# Editing a minibinder against a protein-tyrosine-phosphatase

The target is a protein-tyrosine-phosphatase from unclassified Glaciimonas.

Target sequence: MINTILVLCLGNICRSPMAEGLFKQALPEKKIFSAGITAMVGHPADPFTIEILQQRGIDISEHRGQGLVSWMVSQADLIMTMDIAQKQYVEQKYPSAKGKVFRLGEYANSDIADPYRKDKAAFEQSYTLINAGVEEWVKRLHKIEQPVRPVKKAAHE

Starting binder: HRFRRSRAARGENPAYRRIHRAHQAFKQLLRKILLQLIMYEDFASDGEARQVRRMRQAVIEILELL

Structure prediction before any mutation:
């Protein structure tokens, strides 16, 4: 089954901690964590990210940015990226990730722009896109855990 | 009595390690196939979507046995 989800962005302070929080809320039984391709290591999540999630009952005040390393890729069953460039980067650097790396916005065919150093409205826009992506992925992951009814036996066996 | 418990570690048996690695690689391959099937289902024609759902269910059942 799909039990471990890794969420990536560049800095691991704006977008991926937001998505991590939303995935954890929706999928409390799974291991969810995040990292950055060019991470701001040791930094807390952006104050706007913390505020937006806090307003929705999600506390990420303990988040600290961490860099993407090879063991994280190995542990993950599913890897989420914010855009196509991050997906391509991860697949090139970690060939073993091919087949389990997808954009968070894949079902809407959208990239999720970096709100870093922008105003709260930019972070709210990122939240809207991130939350929509999380909801679509959660829906599909639930299909994996709810088997389709078997086809009735063939009369000719 | 207390000295025996650490010597039962399965990770030290070469044959067990080989089987375990093969089992884990097979699970990973099946999980990747599963992800591709759920992606493909959204873009498949109605006839293909039914076949994709059957394949998805079969992969899930194999993963549950492993």
């Amino acid at each position: 089954m799909i039990n471990t989800i890794l969420v990536l962005c560049l800095g691991n302070i704006c977008r991926s901690p937001m998505a991590e929080g939303l995935f954890k809320q929706a999928l409390p039984e799974k291991k969810i964590f995040s990292a950055g391709i060019t991470a701001m290591v040791g930094h807390p999540a952006d104050p706007f990210t913390i505020e937006i999630l806090q307003q929705r009952g999600i506390d990420i005040s303990e988040h600290r940015g961490q860099g993407l390393v090879s063991w994280m890729v190995s542990q993950a069953d599913l890897i989420m990226t914010m855009d196509i460039a991050q997906k391509q980067y991860v697949e090139q650097k970690y060939p073993s990730a091919k087949g389990k790396v997808f954009r968070l916005g894949e079902y809407a065919n959208s990239d999720i722009a970096d709100p870093y150093r922008k105003d709260k409205a930019a972070f709210e826009q990122s939240y809207t896109l991130i939350n929509a992506g999380v909801e679509e992925w959660v829906k599909r992951l639930h299909k994996i855990e709810q088997p389709v009814r078997p086809v009735k036996k063939a009369a000719h066996e | 009595h207390r000295f025996r418990r650490s010597r039962a570690a399965r990770g030290e048996n070469p044959a067990y390690r080989r089987i375990h690695r093969a089992h884990q690689a097979f699970k990973q391959l099946l999980r990747k196939i599963l992800l591709q099937l759920i992606m493909y289902e959204d873009f498949a024609s109605d006839g293909e979507a039914r076949q994709v759902r059957r394949m998805r269910q079969a992969v899930i059942e194999i993963l549950e046995l492993l």

All structures and outcomes here are computed predictions, not laboratory measurements.

## Round 1

L35M + D42Q alters helix 2 of the starting binder, our first parent. L35 nestles among target I2, L78, K100 and F102, while D42 forms a salt bridge with target R140. Are these edits predicted to benefit binding?

No, they are very detrimental. The variant cannot be placed reliably on the target, and either edit could be responsible.

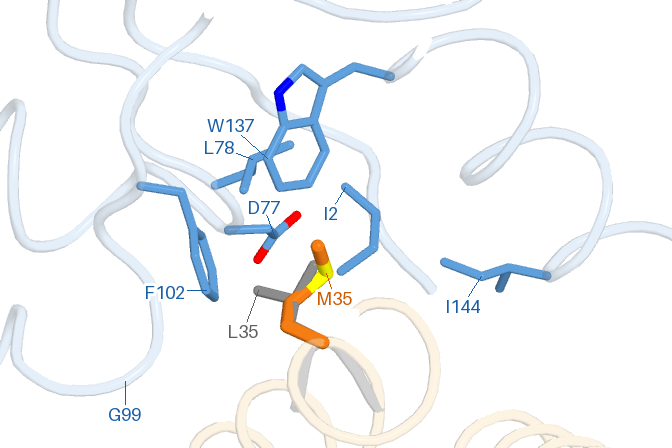
L35M, with the old side chain gray, the new one orange and target residues, including I2, L78 and F102, blue. Dashes in these pictures mark polar contacts in a single prediction; the text goes by what most predictions agree on, which may be fewer bonds.

## Round 2

D42L + R50V replaces the partner of target R140 and a helix 3 arginine with no steady contact. Is the predicted binding stronger or weaker than the parent's?

Much weaker. Binder L42 rests against target Y107, but the salt bridge is gone. Leucine may suit this partly charged patch poorly, though R50V could also contribute.

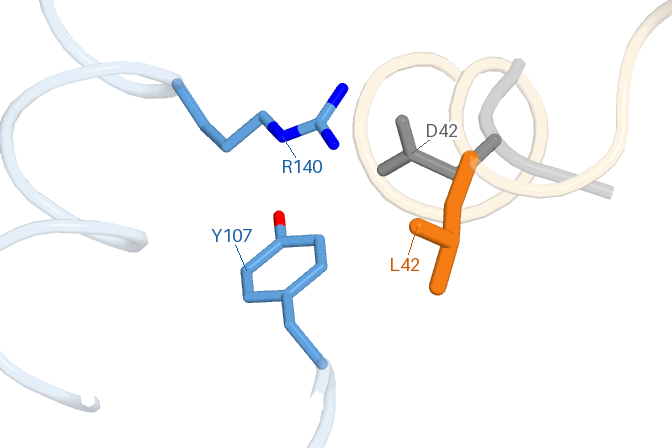
D42L beside target Y107 and R140.

## Round 3

R53I + R56V edits helix 3, where R53 has no lasting contact and R56 hydrogen-bonds to the backbone of target K143. Is the binder expected to become stickier?

No, far less sticky. Binder I53 reaches target I144, but V56 loses its hold and the binder shifts. New contacts with target R140 and V148 apparently cannot repay losses that include the hydrogen bonds to target K143 and G99.

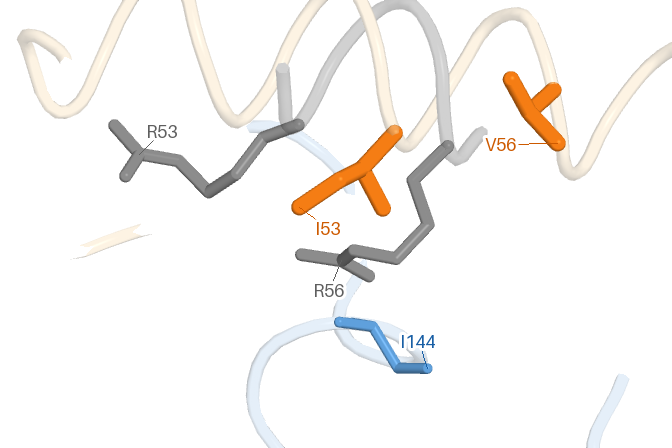
R53I + R56V near target I144, with the old binder laid onto the new pose.

## Round 4

In Q28H + L34M, the old glutamine only grazes target S74, and the leucine leans on target I144. Does the pair strengthen the modelled hold?

No, it weakens it. Binder M34 touches target I2 as well as I144, while H28 finds no steady partner. Binder R31 loses its own contact with I2, so methionine may be displacing a useful neighbor.

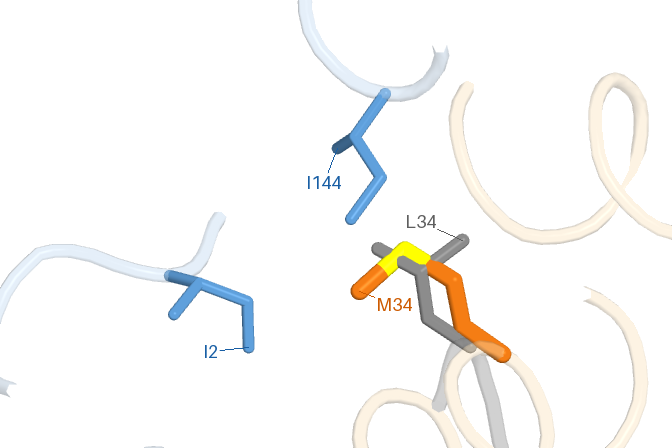
L34M with target I2 and I144.

## Round 5

L34Y + D42Y puts tyrosines where the binder meets target I144 and R140. Can this be regarded as helpful for predicted binding?

No, it is very harmful, and no dependable binding arrangement emerges. One or both rings may be too bulky for their sites.

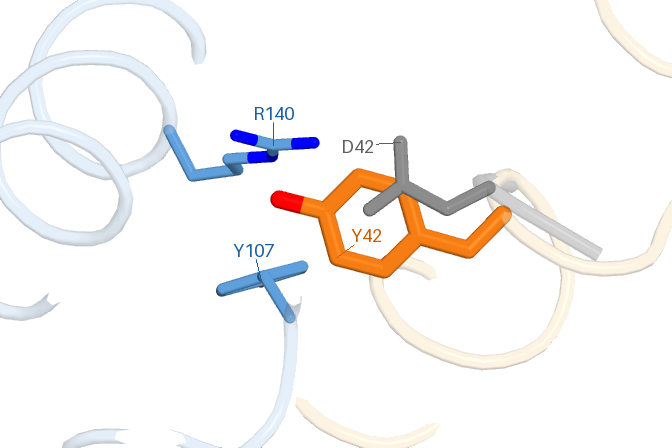
D42Y near target Y107 and R140, with the variant laid onto the parent's pose.

## Round 6

R31Y + R54K replaces two binder arginines. R31 touches target I2, forms a salt bridge with target D77 and hydrogen-bonds to the backbone of target M1; R54 has no steady contact. Should we expect a stronger or weaker binder?

Weaker. Y31 keeps the hydrogen bond and lies against target M1 and I2, while binder I60 loses touch with M1. The missing charge opposite D77 is a likely cause.

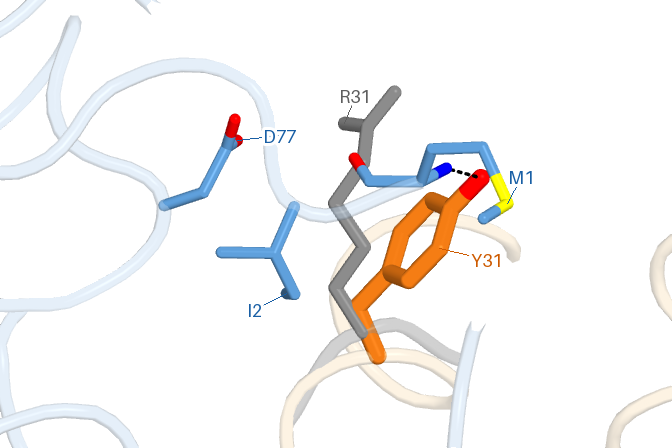
R31Y among target M1, I2 and D77.

## Round 7

K32E + D42Y changes the partner of target R140 and a lysine that hydrogen-bonds to the backbone of target S96 and K98. Is the variant predicted to be stickier?

No, much less sticky, with no convincing placement. Glutamate cannot donate hydrogen bonds to backbone carbonyls as lysine does, which may matter, although D42Y clouds the comparison.

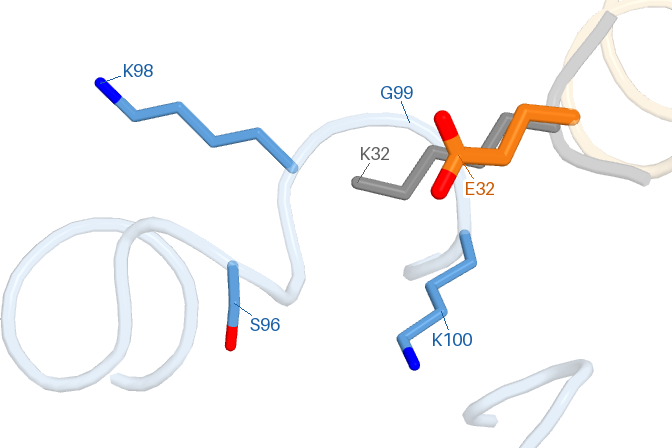
K32E beside target S96, K98, G99 and K100.

## Round 8

Q28H + L35Y alters a glancing contact with target S74 and the leucine surrounded by target I2, L78, K100 and F102. Does the computed grip tighten?

No, it loosens greatly, leaving the binder's position uncertain. Tyrosine plausibly overfills the leucine's pocket, but its effect is not isolated.

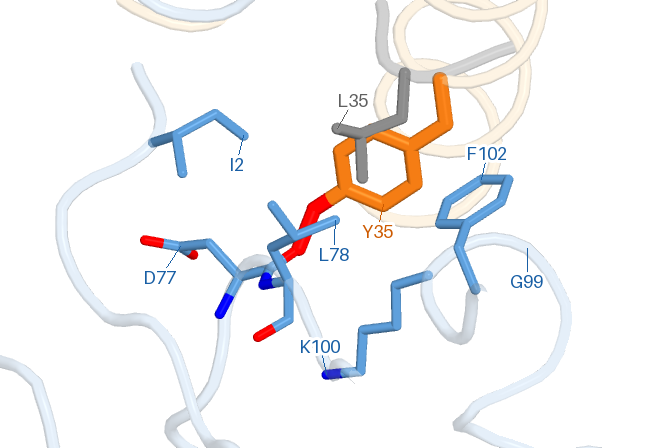
L35Y among target I2, L78, K100 and F102.

## Round 9

D42L + I60L edits the aspartate facing target R140 and a helix 3 isoleucine resting on target M1 and I144. Is this beneficial in the model?

No, it is strongly detrimental, and no trustworthy complex results. Both variants carrying D42L fare badly, which casts suspicion on it without clearing I60L.

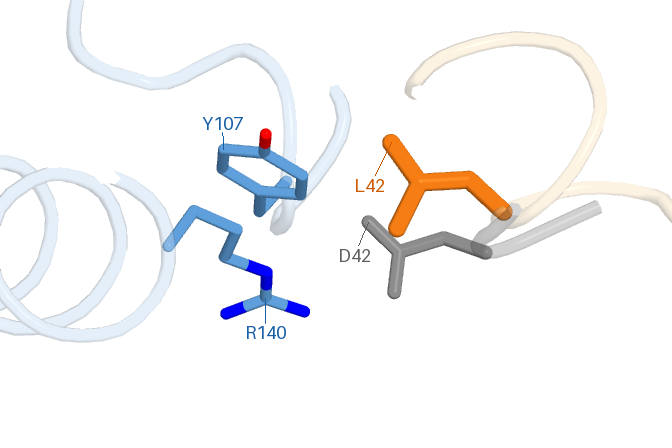
D42L near target Y107 and R140, with the variant laid onto the parent's pose.

## Round 10

D42G + R53E removes the side chain paired with target R140 and reverses a binder charge that has no steady partner. Is predicted binding stronger or weaker?

Neither, it is about on par, and the parent stays. G42 just brushes target Y107 and R140, E53 remains unengaged, and binder R31 loses its salt bridge to target D77. The bridge to R140 thus looks dispensable, so its loss alone is unlikely to explain the earlier setbacks.

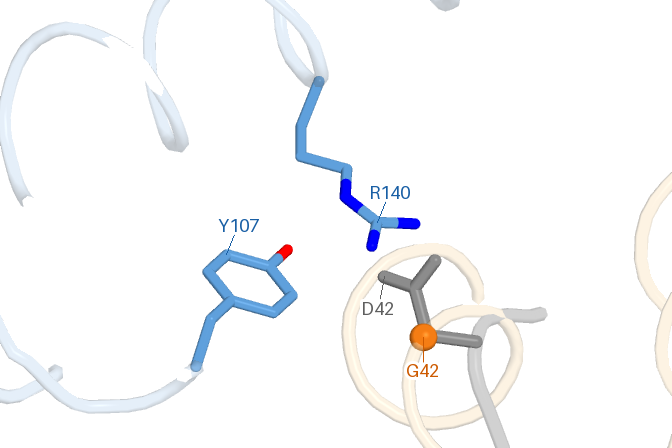
D42G beside target Y107 and R140.

## Round 11

K32H + D42E swaps the lysine that grips the target's backbone at S96 and K98, and lengthens the acid facing target R140. Is a stickier binder expected?

No, a far less sticky one, without a reliable pose. Histidine may lack lysine's reach, or glutamate may be too long for its site.

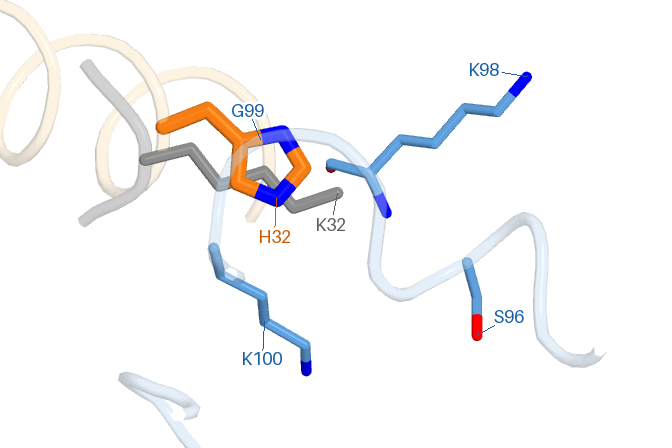
K32H with target S96, K98, G99 and K100.

## Round 12

R31E + L35M changes the arginine paired with target D77 and the leucine against target L78 and F102. Does this strengthen the predicted hold?

No, it weakens it sharply, and the binder finds no clear seat. Repulsion between E31 and D77 is plausible, and L35M has now appeared in two poor variants.

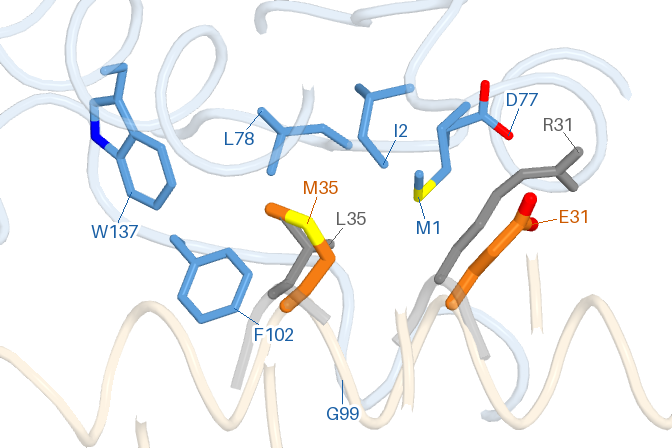
R31E + L35M near target I2, D77, L78 and F102.

## Round 13

M39V + F43R edits helix 2, where M39 spans target F102, E106, Y107 and W137, and F43 has no steady contact. Can the pair be expected to benefit engagement?

Yes, it is beneficial, and this variant becomes the parent. The smaller V39 keeps contact with target F102, while R43 forms a salt bridge with target E106. That new charge pair probably helps, though neither edit is tested alone.

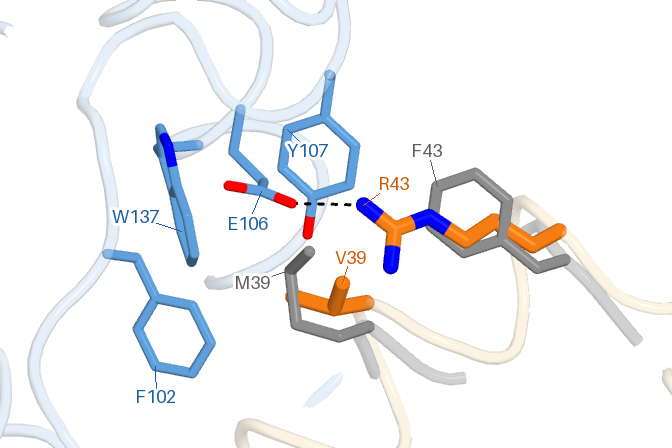
M39V + F43R with target F102, E106, Y107 and W137.

## Round 14

R31H + I38N replaces the partner of target D77 and an isoleucine lying against target R140 and I144. Is modelled binding stronger or weaker than the new parent's?

Far weaker, with no credible placement. Histidine is mostly uncharged and asparagine is polar, so both a salt bridge and hydrophobic packing may suffer.

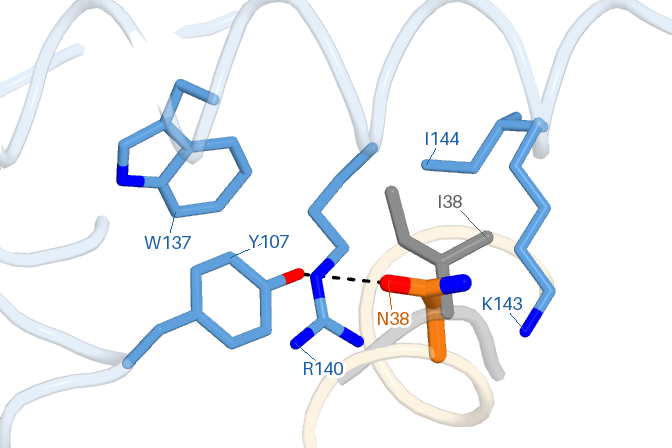
I38N near target Y107, R140 and I144.

## Round 15

R31K + D42P changes the arginine that meets target M1, I2 and D77, and the aspartate now touching target Y107 as well as R140. Is the binder predicted to get stickier?

Yes, and both edits pass into the parent. K31 preserves arginine's contacts, including the salt bridge, and P42 sits against target Y107 and R140. The backbone of binder I38 gains a hydrogen bond to Y107, and binder K32 adds packing against target K98, though binder Q57 leaves target V148. Compact proline may let the helix settle more snugly, but the credit belongs to the pair.

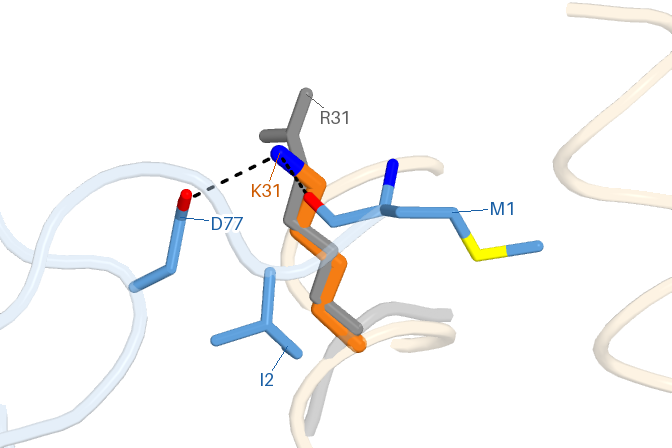
R31K among target M1, I2 and D77.

## Round 16

In I38L + Q51L, the isoleucine hydrogen-bonds through its backbone to target Y107, and the helix 3 glutamine has no steady partner. Does the computed hold strengthen?

No, it stays roughly where it was, and the parent is kept. L38 retains the bond and adds packing against target R140, L141 and I144, while L51 stays free. Extra contacts evidently need not bring a gain.

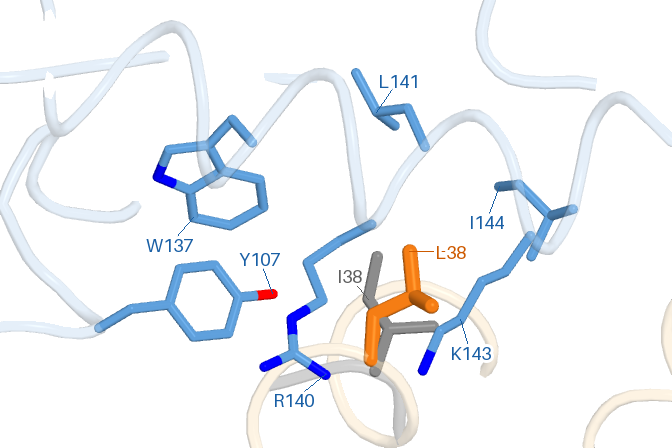
I38L with target Y107, R140, L141 and I144.

## Round 17

Q36N + I38L repeats that edit beside target Y107 and shortens a glutamine that touches target F102 and hydrogen-bonds to the backbone of target G99. Is a benefit predicted?

No, the change is inconsequential and is dropped. N36 keeps both interactions, and L38 again reaches target R140 and I144. Both positions seem to tolerate a close chemical relative.

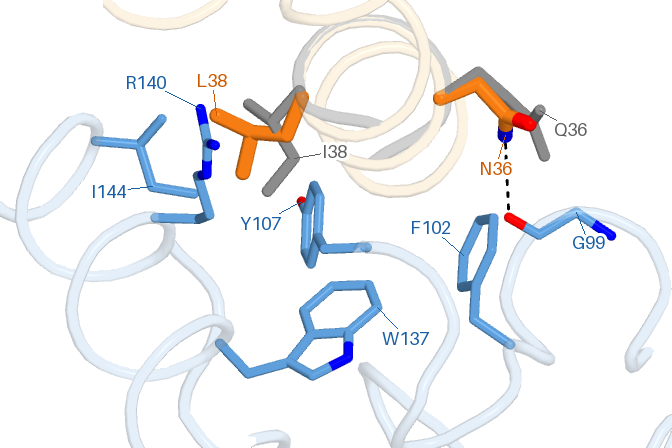
Q36N + I38L near target G99, F102, Y107, R140 and I144.

## Round 18

L35I + R50N exchanges the leucine among target I2, L78, K100 and F102 for its isomer, and replaces an arginine without steady contact. Is expected binding stronger or weaker?

Much weaker. I35 keeps the hydrophobic neighbors but loses target K100. Binder V39 loses a contact with target E106, although binder R56 regains its bond to target K143. Branching nearer the backbone may spoil the fit, but both variants lacking R50 also do badly, which the contacts do not explain.

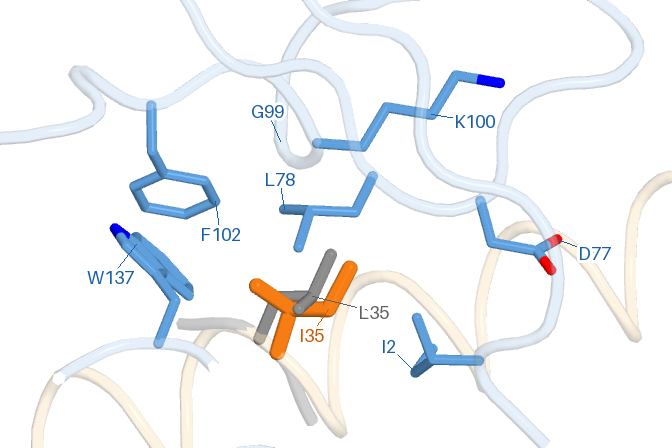
L35I among target I2, L78, K100 and F102.

## Round 19

I60V + E64F edits two helix 3 residues that touch target M1, with I60 also meeting target I144. Does the model make this binder stickier?

No, it is about unchanged, so the parent stays. V60 keeps both contacts, F64 only skims M1, and binder Q36 loses its hydrogen bond to target G99. Valine seems sufficient for this hydrophobic patch.

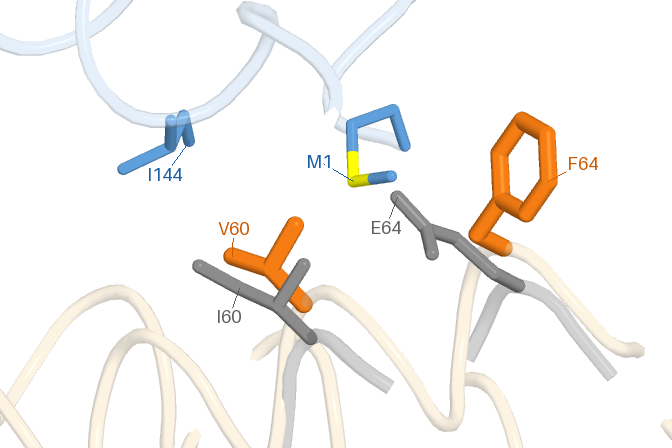
I60V + E64F beside target M1 and I144.

## What the predictions favor

The best design carries R31K + M39V + D42P + F43R. It is predicted to bind far better than the start, with a confidently modelled interface.

Final binder: HRFRRSRAARGENPAYRRIHRAHQAFKQLLKKILLQLIVYEPRASDGEARQVRRMRQAVIEILELL

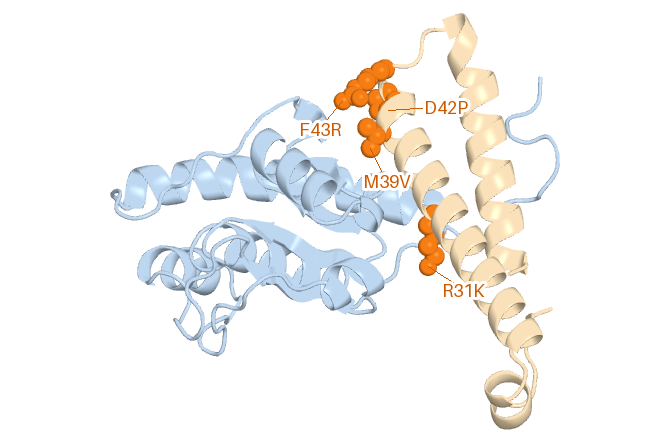
The final complex, with the target pale blue, the binder pale orange and the side chains changed from the start as orange spheres.

Binder helix 2 carries most of the interface. At its center, the predictions favor leucine at 35, facing target I2, L78 and F102, with aliphatic side chains at 34, 38 and 39. Helix 3 adds isoleucine or valine at 60, against target M1 and I144.

Around that core, they favor positive charges: lysine or arginine at 31 for target D77, lysine at 32 for the target's backbone at S96 and K98, and arginine at 43 for target E106. Position 36 accepts either amide, and position 42 seems to need a compact residue more than a charge.

Since every edit comes paired with another, the warnings are inferences. The predictions argue against replacing binder L35, giving up the positive charge at 31 or 32, putting anything larger than aspartate at 42, or assuming that helix 3 arginines can be freely removed.